Researcher: A lone tyrosine sits among the strands and loops of this site on a DUF2141 domain-containing protein from Alphaproteobacteria. The binder is a nanobody, and both chains are numbered sequentially.

Target: MIRALTLIAALALPTTSALAQSTHSLTVTFEPGRGGGAILMALHDGASYVGRSREPVRQARLDVVAGELSVVFEGLEAGEYGITAFHDVNGNGEMDTNPFGMPVEPYAFSNNAVGNMGPARWEQARFTVQGETTQTISIR

Starting nanobody: EVQLQASGGGLVQAGGSLRLSCAASRSLLRNSDAGWYRQAPGKQRELVASITSKGTTNYPDSVKGRFAISRDNAENTVYLQMNSLKPEDTAVYYCNTDPGGIVTFWGQGTQVTVSS

Structure prediction before any mutation:
């Protein structure tokens, strides 16, 4: 009687090991309204998005002159993130302001969120990274 | 890839001085506020000096009178002069800049160790 076989292929479920090796990644693609310069960006978790004294999860500089408009962040933990960015159109590293002190160079946020009298709120900019995730951000 | 570079750390005797430097690109400094922070093992990162784009400085009581932040826009550099150092000042020191309140950029840290 031997059907016992518990052989139970269940034992042969290596699925656990394979699934445990999955990595989370984020591809960010910018669509600039102006040529030239560089895009400076930061990837935040919730704490670093609202607590600007905290280090962001990642930061990047994309050389628009060289055609660099996308960046990939690998090895992320699953969770909620937010992106802030501005386009240094001159490429000399200045963020110009008008006489009222407000930025005149393009800036943008994840989900193409729009701020009111300041950066977009976390609730509008946040998005989930799980698996292979993308964000396409217009920065005009 | 490195947008801010902090340097000038090292080992120093109590009562001594160090000057930290944070080299930045022009886009990270000219119309930006800048700050120096420190983080000791097991503690949260804390502000030790800030300077606005207009030159206004601020310090917590723990370092006021001993530390001085300054900026040199021609050299694209922010400095932290640290005098009368104490063992409690031992930490990794970080600089940041926050252009227009939109994006905060951080430098890599530099270790400061003050021996008694």
């Amino acid at each position: 009687m031997i059907r016992a076989l518990t052989l139970i292929a269940a034992l042969a479920l290596p699925t656990t090991s394979a699934l445990a090796q999955s990595t989370h990644s984020l591809t960010v693609t910018f669509e600039p309204g102006r040529g030239g310069g560089a895009i400076l960006m930061a990837l935040h978790d919730g704490a670093s998005y609202v607590g600007r004294s905290r280090e962001p999860v990642r930061q990047a500089r994309l050389d628009v002159v060289a055609g660099e408009l996308s960046v990939v962040f690998e090895g992320l933990e699953a969770g909620e993130y937010g992106i802030t960015a501005f386009h240094d159109v001159n490429g000399n590293g200045e963020m110009d302001t008008n006489p009222f002190g407000m930025p005149v160079e393009p800036y943008a946020f994840s989900n193409n969120a729009v701020g009111n009298m300041g950066p977009a709120r976390w609730e509008q900019a946040r998005f989930t990274v799980q698996g292979e995730t993308t964000q396409t951000i217009s920065i005009r | 890839e490195v947008q801010l570079q902090a340097s000038g750390g090292g080992l120093v005797q109590a009562g001594g001085s160090l000057r930290l430097s944070c080299a930045a690109s022009r886009s990270l400094l000219r119309n930006s506020d800048a700050g120096w922070y420190r983080q000791a093992p097991g503690k949260q990162r804390e502000l030790v000096a800030s300077i606005t784009s207009k030159g206004t400085t601020n310090y917590p009581d723990s370092v006021k009178g001993r530390f001085a932040i300054s900026r040199d826009n021609a050299e694209n550099t922010v400095y932290l002069q640290m005098n009368s150092l104490k063992p409690e000042d031992t930490a990794v020191y970080y600089c940041n800049t926050d252009p227009g309140g939109i994006v905060t950029f951080w430098g890599q840290g530099t270790q400061v160790t003050v021996s008694s």

Modeller: Every structure and binding effect here is a prediction from computer-built interfaces, not a measurement.

Researcher: What does G100V/G101D do in CDR3?

Modeller: It is expected to reduce affinity, so both glycines stay. Neither the start nor this variant has a reliable pose, so contacts cannot say why.

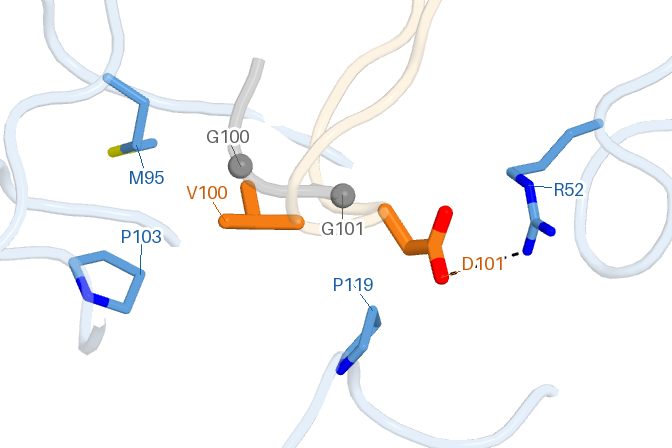
G100V/G101D near target Arg52, Met95, Pro103 and Pro119, with old side chains gray, new ones orange and target residues blue. In every panel, a dashed line is a polar contact in that particular model; the text goes by what most predictions agree on, which may be fewer bonds.

Researcher: And K54R/P99F, in CDR2 and CDR3?

Modeller: This pair is expected to enhance affinity and becomes the incumbent. A credible pose appears, with binder Phe99 against target Leu40 and Phe86, hydrophobic partners suited to an aromatic ring. Binder Arg54 makes no lasting contact, though the trial cannot separate the two swaps.

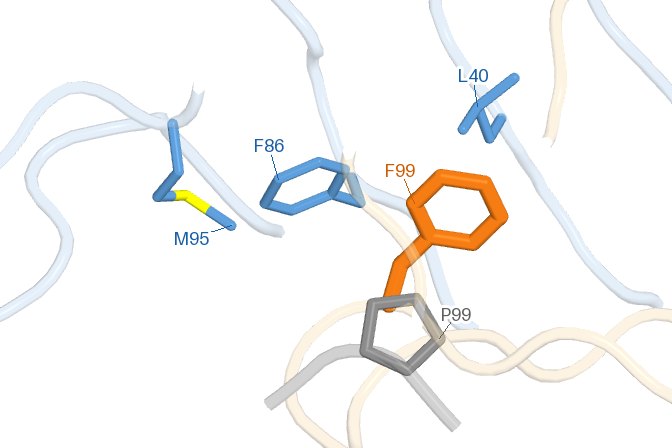
P99F with target Leu40, Phe86 and Met95.

Researcher: What about N58D in CDR2?

Modeller: It is expected to enhance affinity greatly and is kept. Neither side chain holds a target contact, so the effect seems indirect. Elsewhere, binder Ser27 gains a backbone hydrogen bond to target Arg61, and binder Thr104 bonds to target Arg54. Binder Trp106 trades packing against target Arg54 and Pro56 for a hydrogen bond to the target's Ser53 backbone.

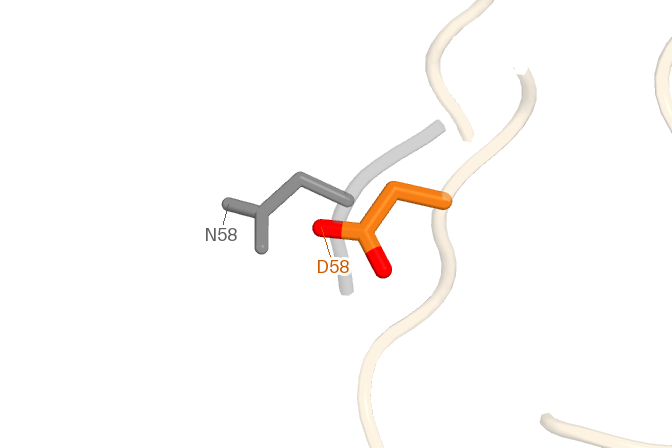
N58D, with no target residue close enough to draw.

Researcher: How does L28I fare in CDR1?

Modeller: It is expected to enhance affinity and joins the incumbent. The leucine has no stable contact, whereas the isoleucine rests against target Arg61. Branching nearer the backbone may help it meet the arginine's hydrocarbon stem.

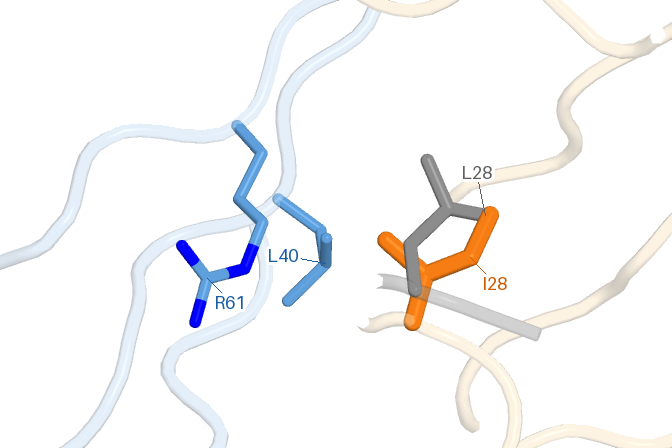
L28I with target Leu40 and Arg61.

Researcher: Back in CDR3, what about F99L?

Modeller: That swap is expected to reduce affinity sharply, so Phe99 stays. Leucine keeps target Phe86 but loses Leu40, suggesting that a ring fits here better. Binder Arg30 gains a salt bridge to target Glu94, but binder Glu1 loses its own to target Arg58, and binder Val2 leaves target Ala60.

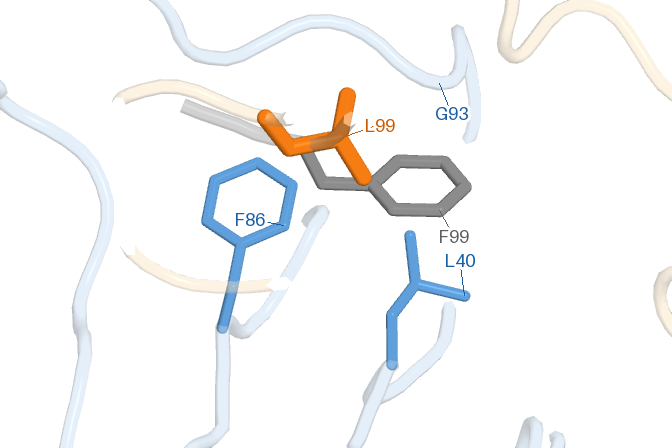
F99L with target Leu40, Phe86 and Gly93.

Researcher: What happens with R26W/I102Y/T104Y, across CDR1 and CDR3?

Modeller: Together they are expected to reduce affinity greatly and are dropped. Binder Trp26 lies against target Leu40 and Arg61, giving up the arginine's salt bridge to Glu68 and hydrogen bond to the Arg61 backbone. Binder Tyr102 retains the backbone bond to target Thr84 and spreads beyond Tyr107, while binder Tyr104 exchanges target Arg54 for His44 and Ser48. The pose shifts, and binder Ser27 and Ile28 lose target Arg61. The added bulk may displace the nanobody.

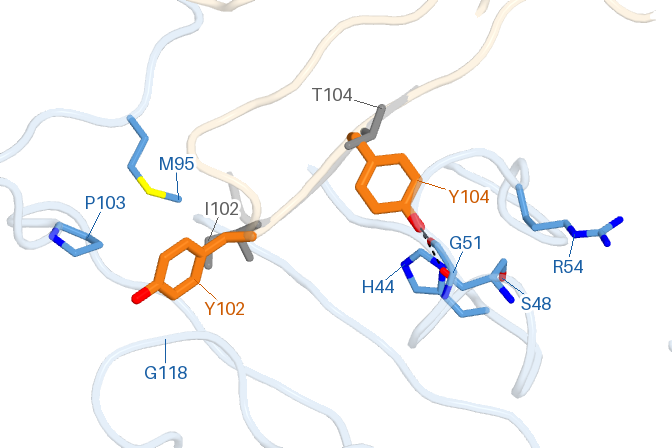
I102Y/T104Y amid target His44, Ser48, Arg54, Met95 and Pro103.

Researcher: And S27T/F99N/F105I, in the same loops?

Modeller: This set is expected to reduce affinity substantially, leaving the incumbent unchanged. Binder Thr27 lacks the serine's bond to target Arg61 and only grazes Leu40. Binder Asn99 and Ile105 keep target Phe86 and Gln59 respectively, but both lose Leu40. The pose moves, breaking the backbone pairing of binder Val2 with target Gln59. Uncovering Leu40 plausibly contributes.

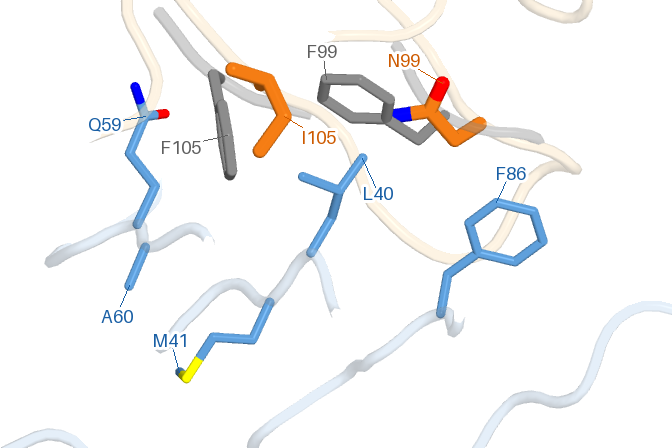
F99N/F105I with target Leu40, Gln59 and Phe86.

Researcher: What of R30L/N31Y in CDR1, combined with T104K?

Modeller: The trio is expected to reduce affinity markedly and is set aside. Binder position 30 loses target Asn92. Binder Tyr31 lies against target Gly93 and Glu94 without the asparagine's hydrogen bond to Asp88. Binder Lys104 loses the threonine's bond to target Arg54 and brings positive charge near Arg52. Any of these could matter.

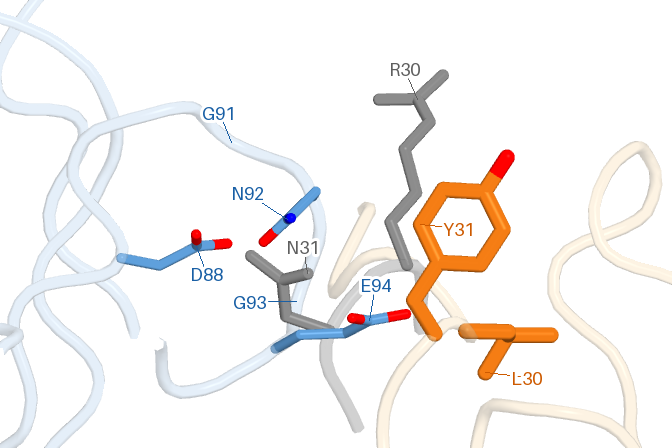
R30L/N31Y beside target Asp88, Asn92, Gly93 and Glu94.

Researcher: How about R26Y/F105N?

Modeller: It is expected to reduce affinity heavily and is not kept. No dependable pose remains. It removes the arginine that pairs with target Glu68 and the ring that covers target Leu40 and Gln59, and either loss might be responsible.

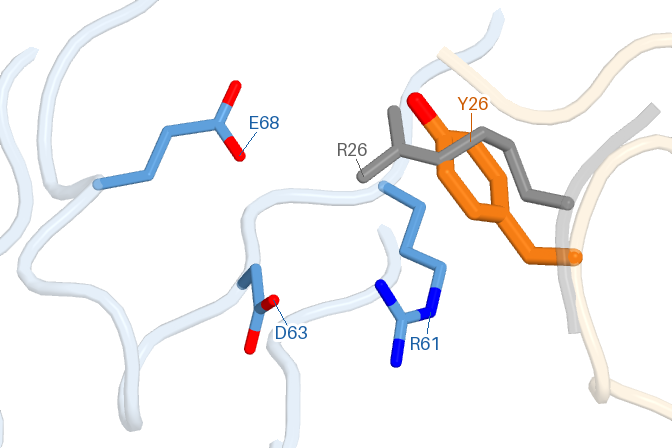
R26Y laid onto the earlier design's pose, with target Arg61, Asp63 and Glu68.

Researcher: What does V103F do in CDR3?

Modeller: It is expected to reduce affinity greatly, so the valine stays. Binder Val103 nestles among target Leu40, Met41, Thr84 and Ala85, while phenylalanine yields no convincing pose. The ring is probably too large for that space.

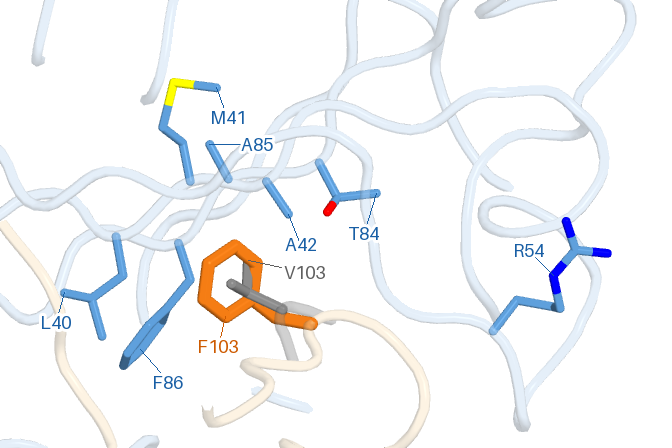
V103F with target Leu40, Met41, Thr84 and Ala85.

Researcher: And V103I?

Modeller: This too is expected to reduce affinity sharply and is rejected, again without a reliable pose. Isoleucine shares valine's branching and adds just one carbon, which suggests very little spare room.

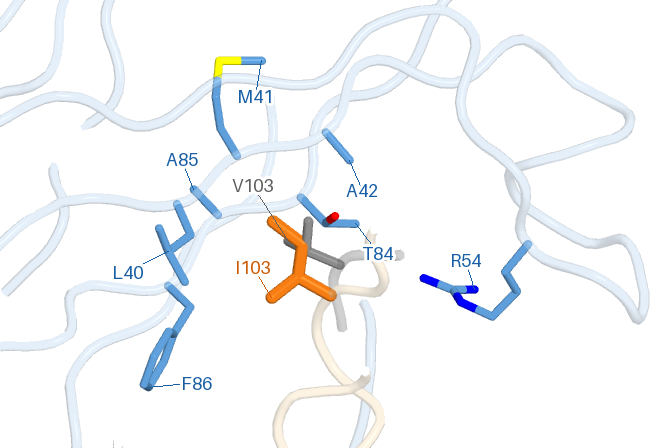
V103I with target Leu40, Met41, Thr84 and Ala85.

Researcher: What about F99H/G101R/T104V, all in CDR3?

Modeller: The combination is expected to enhance affinity and becomes the incumbent. Binder His99 lets go of target Phe86 but keeps a flat ring against Leu40, the contact that leucine and asparagine lack. Binder positions 101 and 104 both lose hydrogen bonds to target Arg54: the new arginine has no steady partner, and the valine only brushes target Ala42, Pro56 and Gln59. Binder Arg26 gains a salt bridge to target Asp63, which may compensate, but no single swap can take the credit.

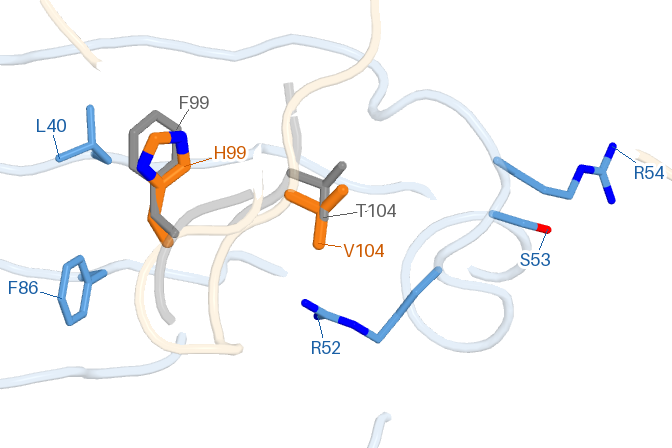
F99H/T104V with target Leu40, Arg52, Arg54 and Phe86.

Researcher: How does S27Y/G100I/V104I compare?

Modeller: It is expected to reduce affinity greatly and is discarded. In the incumbent, binder Ser27 bonds through its backbone to target Arg61, binder Gly100 skims target Phe86, and binder Val104 makes only light contact. Enlarging all three leaves no trustworthy pose, perhaps through crowding or lost glycine flexibility.

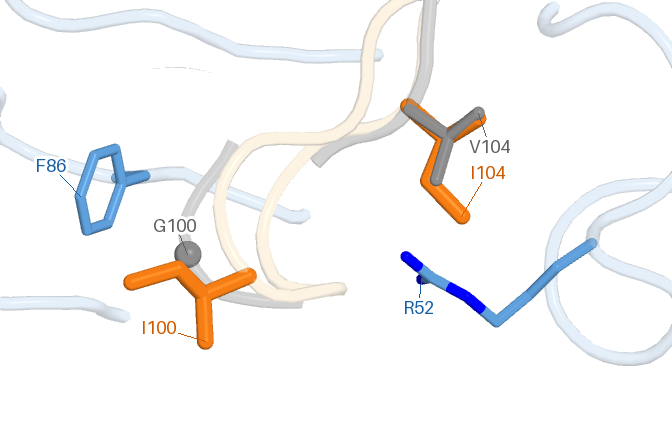
G100I/V104I laid onto the earlier design's pose, near target Arg52 and Phe86.

Researcher: And V103S in CDR3?

Modeller: Serine is expected to reduce affinity severely and is not adopted. The pose again becomes uncertain. A small hydroxyl side chain presumably cannot replace valine's hydrophobic contact with target Leu40 and its neighbours, so both size and chemistry seem to matter.

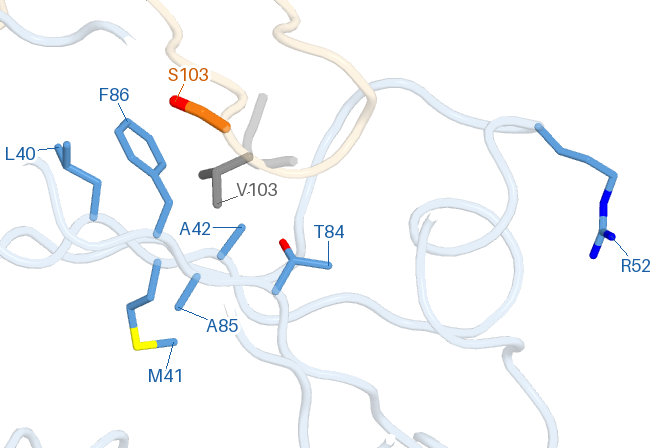
V103S with target Leu40, Met41, Thr84 and Ala85.

Researcher: What about S27D/I28L/F105L, in CDR1 and CDR3?

Modeller: These swaps are expected to reduce affinity substantially, and the incumbent stands. Binder Asp27 loses the bond to target Arg61 and merely grazes Gly91. Binder Leu28 touches target Leu40 as well as Arg61, but binder Leu105 keeps only Gln59, losing Leu40 as isoleucine does there. The binder's Glu1 salt bridge and Asn31 hydrogen bond also disappear, so the cause may be shared.

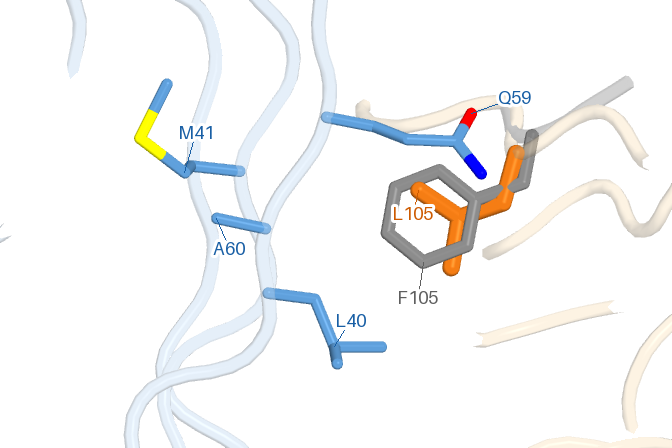
F105L with target Leu40, Met41, Gln59 and Ala60.

Researcher: Which design is best overall?

Modeller: The one carrying L28I/K54R/N58D/P99H/G101R/T104V. It has a confidently modelled interface and is expected to enhance affinity greatly over the start.

Final nanobody: EVQLQASGGGLVQAGGSLRLSCAASRSILRNSDAGWYRQAPGKQRELVASITSRGTTDYPDSVKGRFAISRDNAENTVYLQMNSLKPEDTAVYYCNTDHGRIVVFWGQGTQVTVSS

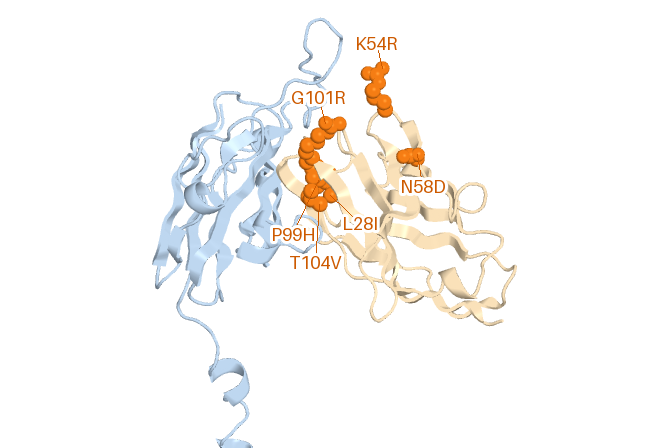
The final complex, target pale blue and binder pale orange, with side chains that differ from the start as orange spheres.

Researcher: So what does this target want from a binder?

Modeller: The predictions favor covering target Leu40 with binder Val103 and rings at 99 and 105, though 105 changes only alongside other swaps. Beside them, binder Ile102 bonds through its backbone to target Thr84 and leans on Tyr107. Binder Arg26, Ser27 and Ile28 gather around target Arg61, with Arg26 reaching Asp63, and binder Asn31 bonds to target Asp88.

The framework contributes too: binder Val2 and Trp106 hydrogen-bond to target Gln59, while binder Glu1 and Arg45 form salt bridges with target Arg58 and Glu55. Aspartate is favored at binder position 58 despite making no steady contact. The predictions argue against replacing Val103 with anything larger or polar, giving up the rings over target Leu40, or adding bulk at several loop positions at once.